Student: How does a nanobody grip a helical surface that mixes acidic side chains with exposed aromatic rings? The target is an actin-1-like protein from Trichinella, possibly just one domain.

Target sequence: MDPDSTRPVVIDNGSGVLKAGFAGDDAPISVFPSIIGRPRYQGVLIGMAEKSSYVGDEAQNMRGLLTLKYPIEHGIVTNWDDMELLWHHTFYNEMRVAPPFVCD

Starting nanobody: QVQLQESGGGLVQAGGSLRLSCVASGRTLSGYHRVWFRQAPGKERKFVAAIYRDSPEYAESVKGRFTISRDNAKNTVHLQMNSLKPEDTAVYYCHSHTLRLNEQYWGKGTQVTVSS

Predicted structure:
Amino acid sequence: MDPDSTRPVVIDNGSGVLKAGFAGDDAPISVFPSIIGRPRYQGVLIGMAEKSSYVGDEAQNMRGLLTLKYPIEHGIVTNWDDMELLWHHTFYNEMRVAPPFVCD
Amino acid sequence: QVQLQESGGGLVQAGGSLRLSCVASGRTLSGYHRVWFRQAPGKERKFVAAIYRDSPEYAESVKGRFTISRDNAKNTVHLQMNSLKPEDTAVYYCHSHTLRLNEQYWGKGTQVTVSS
């Protein structure tokens, strides 16, 4: 990958709020709740395309229909699959950039 | 260890459809992000679509036209591309990763060419 084609991304993984932006910027470009929401049971979202999970603001706005989980509590990751989902939303929905990758 | 193999690319007229597939071997990738990127000649590689578990995400330029899906039993991810435009012409790369373990794998790419 050409390093000049990718700006470094900075993510602050807060227990309540996640902040994401680019290195060198004065402020994050995205700030949203660090939450994952899942429907309480199948078919709870009548008349809409139902997703298996919702992240951030969308989950917060629909919280009455969802079971909410916090991937980070008191600075500790509580569920790594939910953390991956939070990062998935961050990179591909909020930032709209690929995560930085290294060879293993 | 892990290898990704794309298929389904080719030449198609504008307005047409193609379905790309990416099969993985060497390890089950059900817990990984499954991602499609594309790279047009002389351009940077760009995100197209990603799926983690059942949660798809799309680049704005393809939303509503492309659909990503996965079949964990076959260790395969698909990209259904409808209403294709000449600007969709690119090499499409399959990618799979997990950020927790800093693991990533790339396919070799499949050419998609959309003629006007």

Tutor: Carboxylates need polar partners when buried, while rings favor close nonpolar packing, so a binder has to supply both side by side. All structures and binding outcomes here are a prediction model's judgments, not measurements. Numbering runs sequentially along each chain, without an antibody scheme.

Student: Mutations are all in the nanobody, and each design is compared with the parent sequence, the best so far. What about T98K? Thr98 in CDR3 hydrogen-bonds to target Glu84.

Tutor: It is predicted to be tolerated, with no real change, and is not kept. Lysine only grazes Glu84, which suggests that the threonine's hydrogen bond is dispensable.

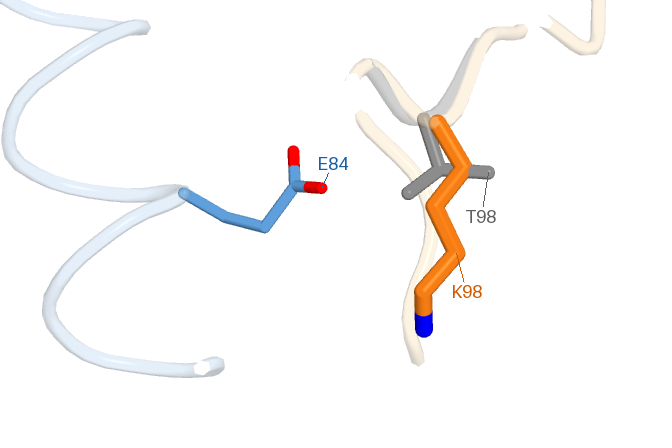
T98K beside target Glu84, with the old side chain gray, the new one orange and target residues blue. In every panel, a dashed line is a polar contact in that particular model; the text goes by what most predictions agree on, which may be fewer bonds.

Student: And H33M with N102G? His33 in CDR1 packs against and hydrogen-bonds to target Glu84 and His88, while Asn102 in CDR3 brushes target Val102.

Tutor: The pair scores below the parent sequence. Methionine keeps the packing and reaches target Trp87 but makes neither hydrogen bond, and glycine has no lasting contact. Losing those bonds may be the cost, though the mutations aren't separated.

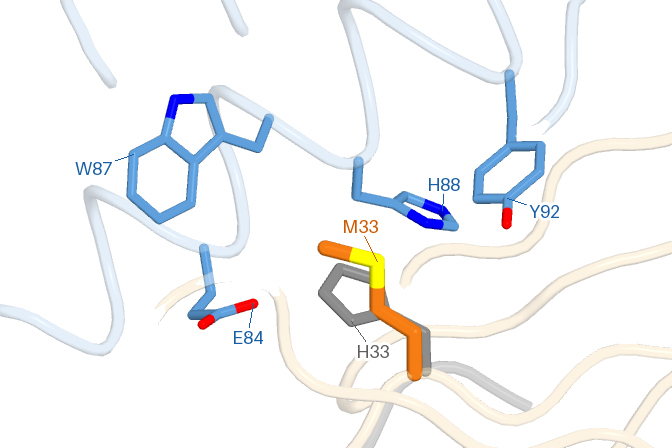
H33M with target Glu84, Trp87, His88 and Tyr92.

Student: What do E57L and H95S do? Glu57 in CDR2 lies against target His88, Tyr92 and Asn93, hydrogen-bonding to the last. His95 in CDR3 rests on target Phe101.

Tutor: This design is less likely to bind, by the model. Leucine keeps the packing but cannot hydrogen-bond, and serine falls short of the target. The salt bridge from binder Glu60 to target Arg96 also goes. Any of these losses could contribute.

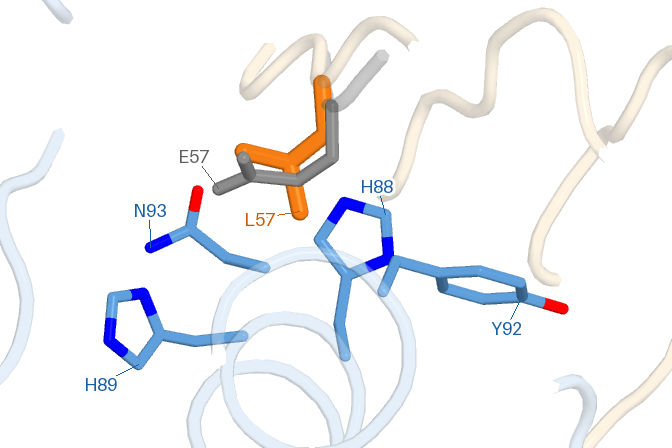
E57L with target His88, Tyr92 and Asn93.

Student: How about R100F with E103D, both in CDR3? Arg100 lies on target Trp80 and its backbone bonds to target Glu84. Glu103 has no stable contact.

Tutor: It underperforms badly in silico, and the model cannot place the nanobody reliably. Arginine can lay its cationic group over a tryptophan and complement nearby acids, so I suspect its loss, but E103D may share the blame.

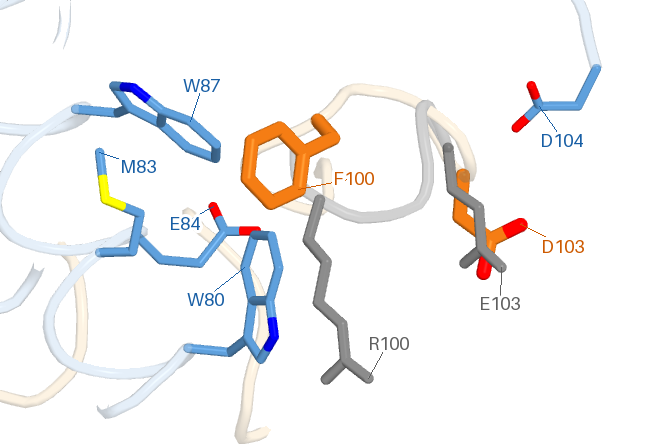
R100F and E103D overlaid on the parent's pose, near target Trp80, Glu84 and Trp87.

Student: What happens with N102R, replacing the asparagine that skims target Val102?

Tutor: It is predicted to be advantageous and becomes the parent sequence. Arginine packs against target Phe101, and binder His95 and His97 gain contact with target Val102, although some packing elsewhere is lost. The longer side chain probably helps CDR3 settle on this hydrophobic patch.

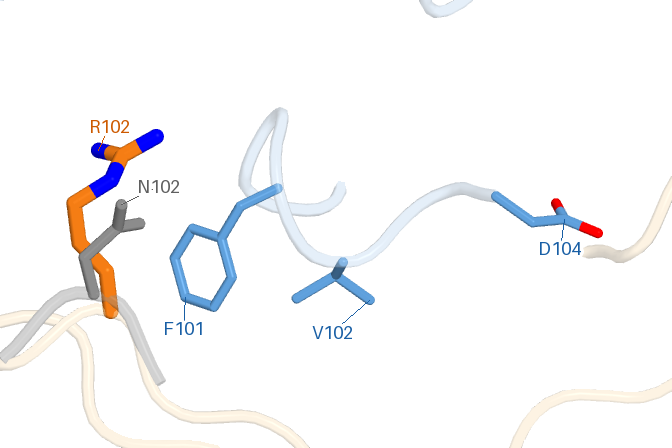
N102R with target Phe101, Val102 and Asp104.

Student: In CDR2, Ala50 touches target Tyr92 and Arg53 forms a salt bridge with target Asp81. What of A50T with R53N?

Tutor: That scores below the parent sequence. Threonine adds contact with target His88, but asparagine loses hold of the target, and binder Thr98 drops its hydrogen bond. The missing charge pair is a plausible cause, though not an isolated one.

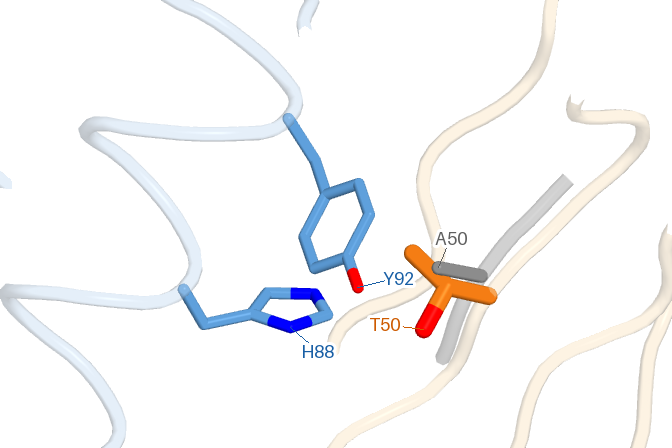
A50T with target His88 and Tyr92.

Student: And R53Y with R100A, replacing the arginines that meet target Asp81 and Trp80?

Tutor: The model finds this much less likely to bind. Tyrosine packs and hydrogen-bonds with Asp81, while alanine still touches Trp80 and keeps the backbone bond to target Glu84. Those contacts hardly explain so large a drop; removing two positive charges beside an acidic helix might.

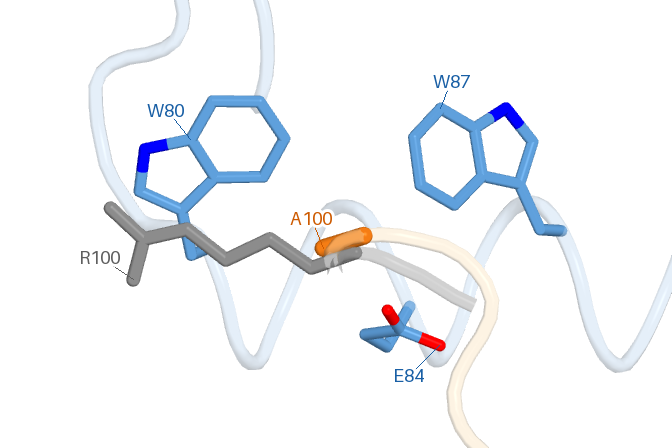
R100A with target Trp80, Glu84 and Trp87.

Student: What about S55N with R100N? Ser55 in CDR2 hydrogen-bonds to target Ser53 and, through its backbone, to target His88. Arg100 is the residue on target Trp80.

Tutor: It is predicted to be severely damaging, with no dependable binding geometry. Each design replacing Arg100 has fared very poorly, which points to that arginine, but each carries a second mutation too.

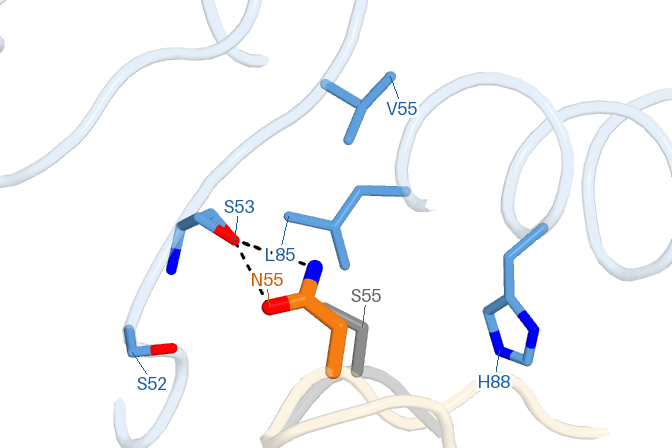
S55N with target Ser52, Ser53, Leu85 and His88.

Student: Tyr52 in CDR2 sits against target Glu84, Leu85 and His88. How does Y52K fare?

Tutor: It scores far below the parent sequence, and no convincing complex emerges. Lysine might seem suited to the nearby acids, but a flexible charged chain probably cannot replace a flat ring across Leu85 and His88.

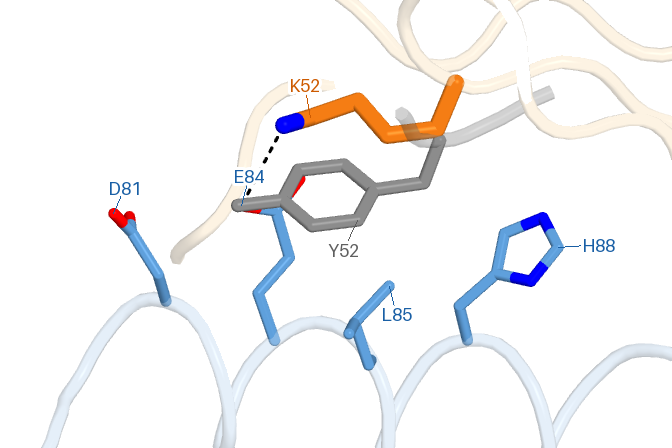
Y52K with target Asp81, Glu84, Leu85 and His88.

Student: And R53Y alone, at the salt bridge to target Asp81?

Tutor: It underperforms in silico. Tyrosine again packs and hydrogen-bonds with Asp81, apparently a poorer match than an opposite charge. The drop is smaller than with R100A included, so losing Arg100 seems to carry its own cost.

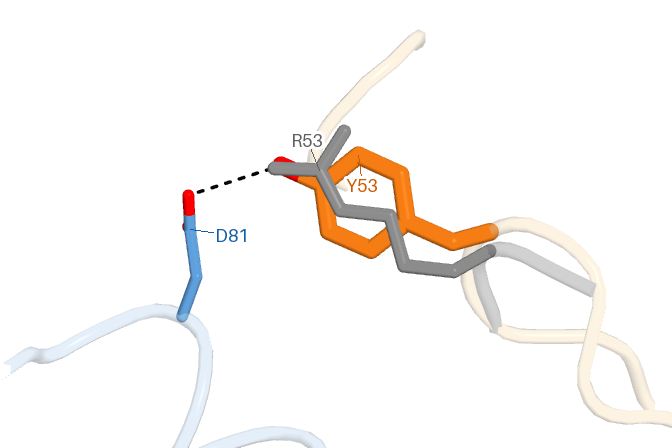
R53Y with target Asp81.

Student: What does Y52W do to the ring lying on target Glu84, Leu85 and His88?

Tutor: By the model, it makes binding less likely. Tryptophan keeps that packing, adds target Asp81 and hydrogen-bonds to its backbone, so the contacts don't explain the decline. Perhaps an aromatic ring suits this spot, but the larger one fits less comfortably.

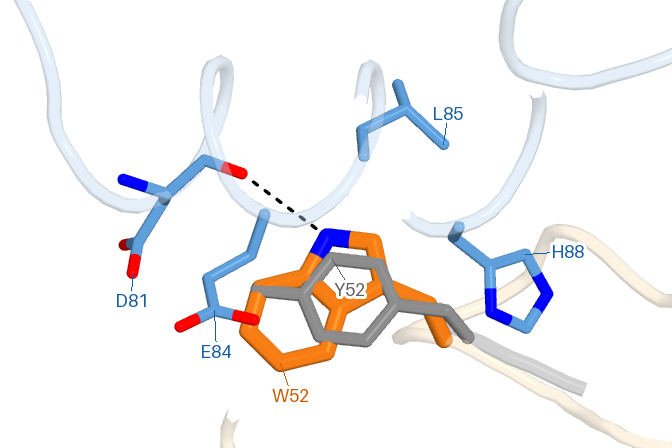
Y52W with target Asp81, Glu84, Leu85 and His88.

Student: How about H33F with E57D? His33 bonds to target Glu84 and His88, while Glu57 touches target Tyr92 and bonds to target Asn93.

Tutor: The pair is predicted to be highly damaging, leaving the nanobody's placement uncertain. Phenylalanine lacks histidine's hydrogen-bonding nitrogens, and aspartate has less reach than glutamate. Either could be responsible.

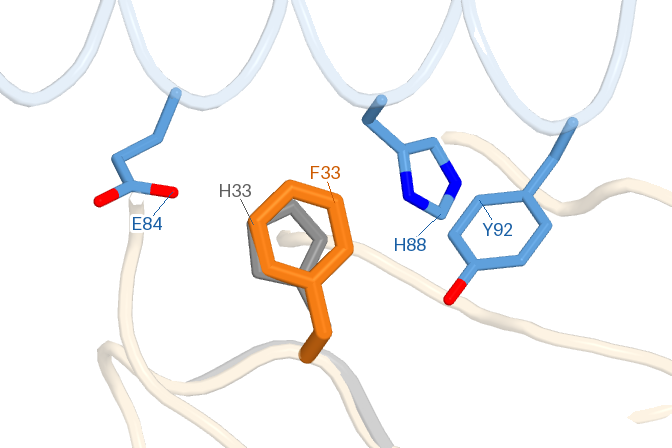
H33F overlaid on the parent's pose, near target Glu84, His88 and Tyr92.

Student: And H33Y with E57D, replacing those same partners of target Glu84, His88 and Asn93?

Tutor: This also scores far below the parent sequence, without a trustworthy complex. A hydroxyl on the ring brings no rescue. Tyrosine may be too long for histidine's place, or the shared E57D may undermine both designs.

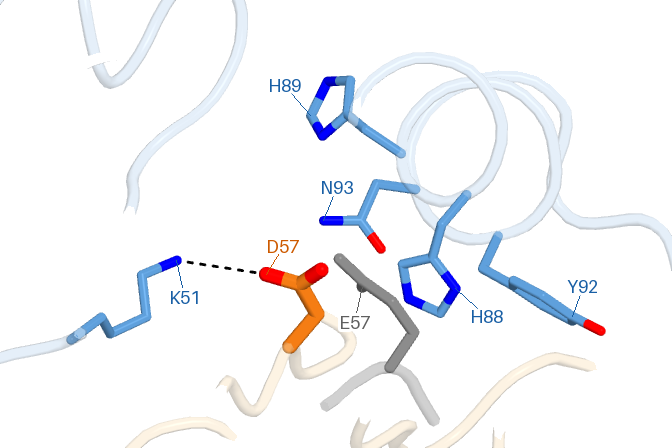
E57D with target Lys51, His88, Tyr92 and Asn93.

Student: What of A50V with S55H? Ala50 touches target Tyr92, and Ser55 bonds to target Ser53 and His88.

Tutor: This design outperforms the parent sequence in silico and takes its place. Valine reaches His88 as well as Tyr92. Histidine keeps serine's bonds, adds one to the backbone of target Ser53 and packs on target Leu85. Both seem to fill spare room, outweighing a few contacts lost elsewhere, but neither can claim the credit alone.

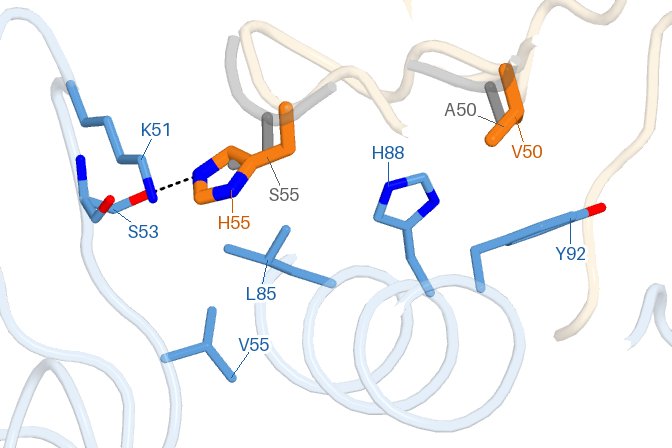
S55H and A50V with target Ser53, Leu85, His88 and Tyr92.

Student: What about V50G with Y52I? Val50 covers target His88 and Tyr92, and Tyr52 covers target Glu84, Leu85 and His88.

Tutor: It is far less likely to bind, by the model, which finds no reliable arrangement. Removing one side chain and trading a ring for a branched one probably hollows out the surface that CDR2 presents to the helix.

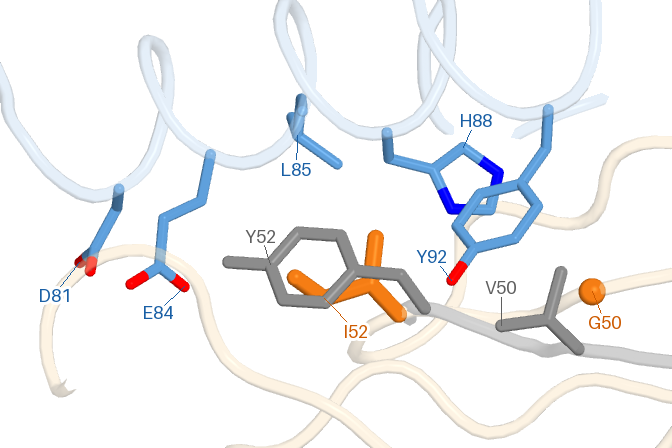
Y52I and V50G with target Glu84, Leu85, His88 and Tyr92.

Student: And R53E with L99D? Arg53 pairs with target Asp81. Leu99 in CDR3 nestles among target Glu84, Trp87, Phe91, Pro99 and Phe101, its backbone bonded to Glu84.

Tutor: The prediction is heavy damage, with no credible docked position. Glutamate would face a like charge, and aspartate would put a carboxylate in a largely hydrophobic pocket. Either might be enough.

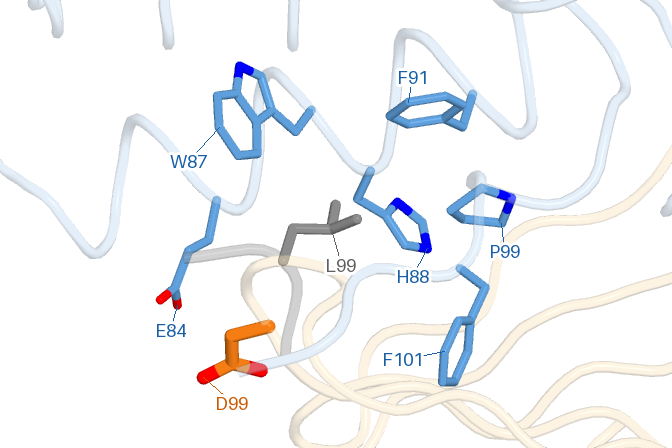
L99D with target Glu84, Trp87, Phe91, Pro99 and Phe101.

Student: Asp54 in CDR2 hydrogen-bonds to the side chain and backbone of target Ser52. How does D54L do?

Tutor: It scores below the parent sequence. Leucine touches Ser52 but cannot make those bonds, and binder His55 loses its bond to the backbone of target Ser53. This loop appears to prefer a polar partner.

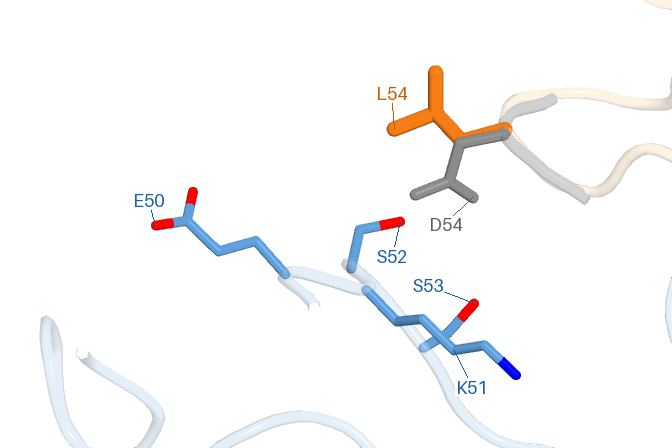
D54L with target Lys51, Ser52 and Ser53.

Student: What about T98K with L99I? Thr98 now only grazes target Glu84 and Phe101, while Leu99 fills the pocket by target Trp87 and Phe91.

Tutor: Together they are predicted to be advantageous, and both are kept. Lysine still makes only glancing contact. Isoleucine retains the backbone bond and most of the packing, but loses Phe101, so the contacts don't account for the gain. T98K was neutral earlier, hinting that isoleucine's shape helps, though that was in a different parent sequence.

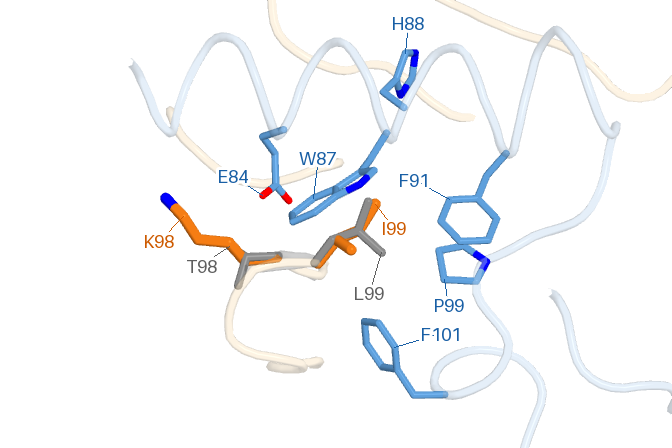
L99I and T98K with target Glu84, Trp87, Phe91 and Phe101.

Student: Which design comes out best overall?

Tutor: That one, carrying A50V, S55H, T98K, L99I and N102R. It scores far above the start, with a confidently modelled interface.

Final nanobody: QVQLQESGGGLVQAGGSLRLSCVASGRTLSGYHRVWFRQAPGKERKFVAVIYRDHPEYAESVKGRFTISRDNAKNTVHLQMNSLKPEDTAVYYCHSHKIRLREQYWGKGTQVTVSS

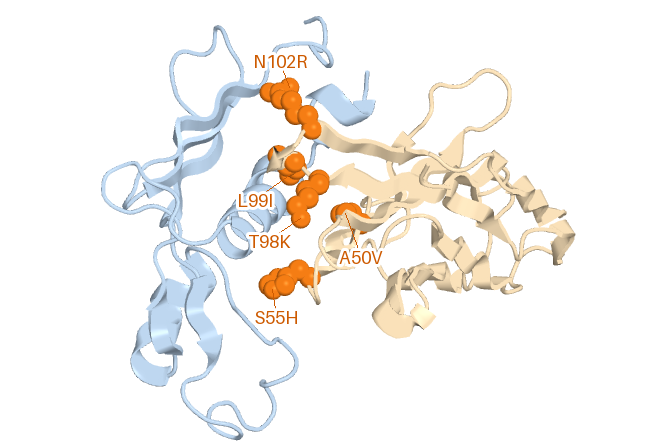
The whole final complex, with the target pale blue, the binder pale orange and side chains that differ from the start as orange spheres.

Student: So what does this target want from a binder?

Tutor: The predictions favor close coverage of the helix around target Glu84, His88 and Tyr92, using binder His33 for hydrogen bonds, Tyr52 for a flat ring and Val50 for compact packing. They favor a hydrophobic residue such as Ile99 against target Trp87 and Phe91, and Arg102 alongside His95 and His97 over target Phe101 and Val102.

Around that core, they favor positive charge near the acids: binder Arg100 on target Trp80, and Arg53, which ends up paired with target Asp82. Binder Asp54 and His55 supply hydrogen bonds to target Ser52 and Ser53, and Glu57 reaches target Asn93 and Arg96.

They argue against replacing Tyr52, removing Arg53 or Arg100, or making Asp54 nonpolar. With less certainty, since the mutations came in pairs, they also disfavor changing His33 or Glu57 and putting acids at binder positions 53 and 99.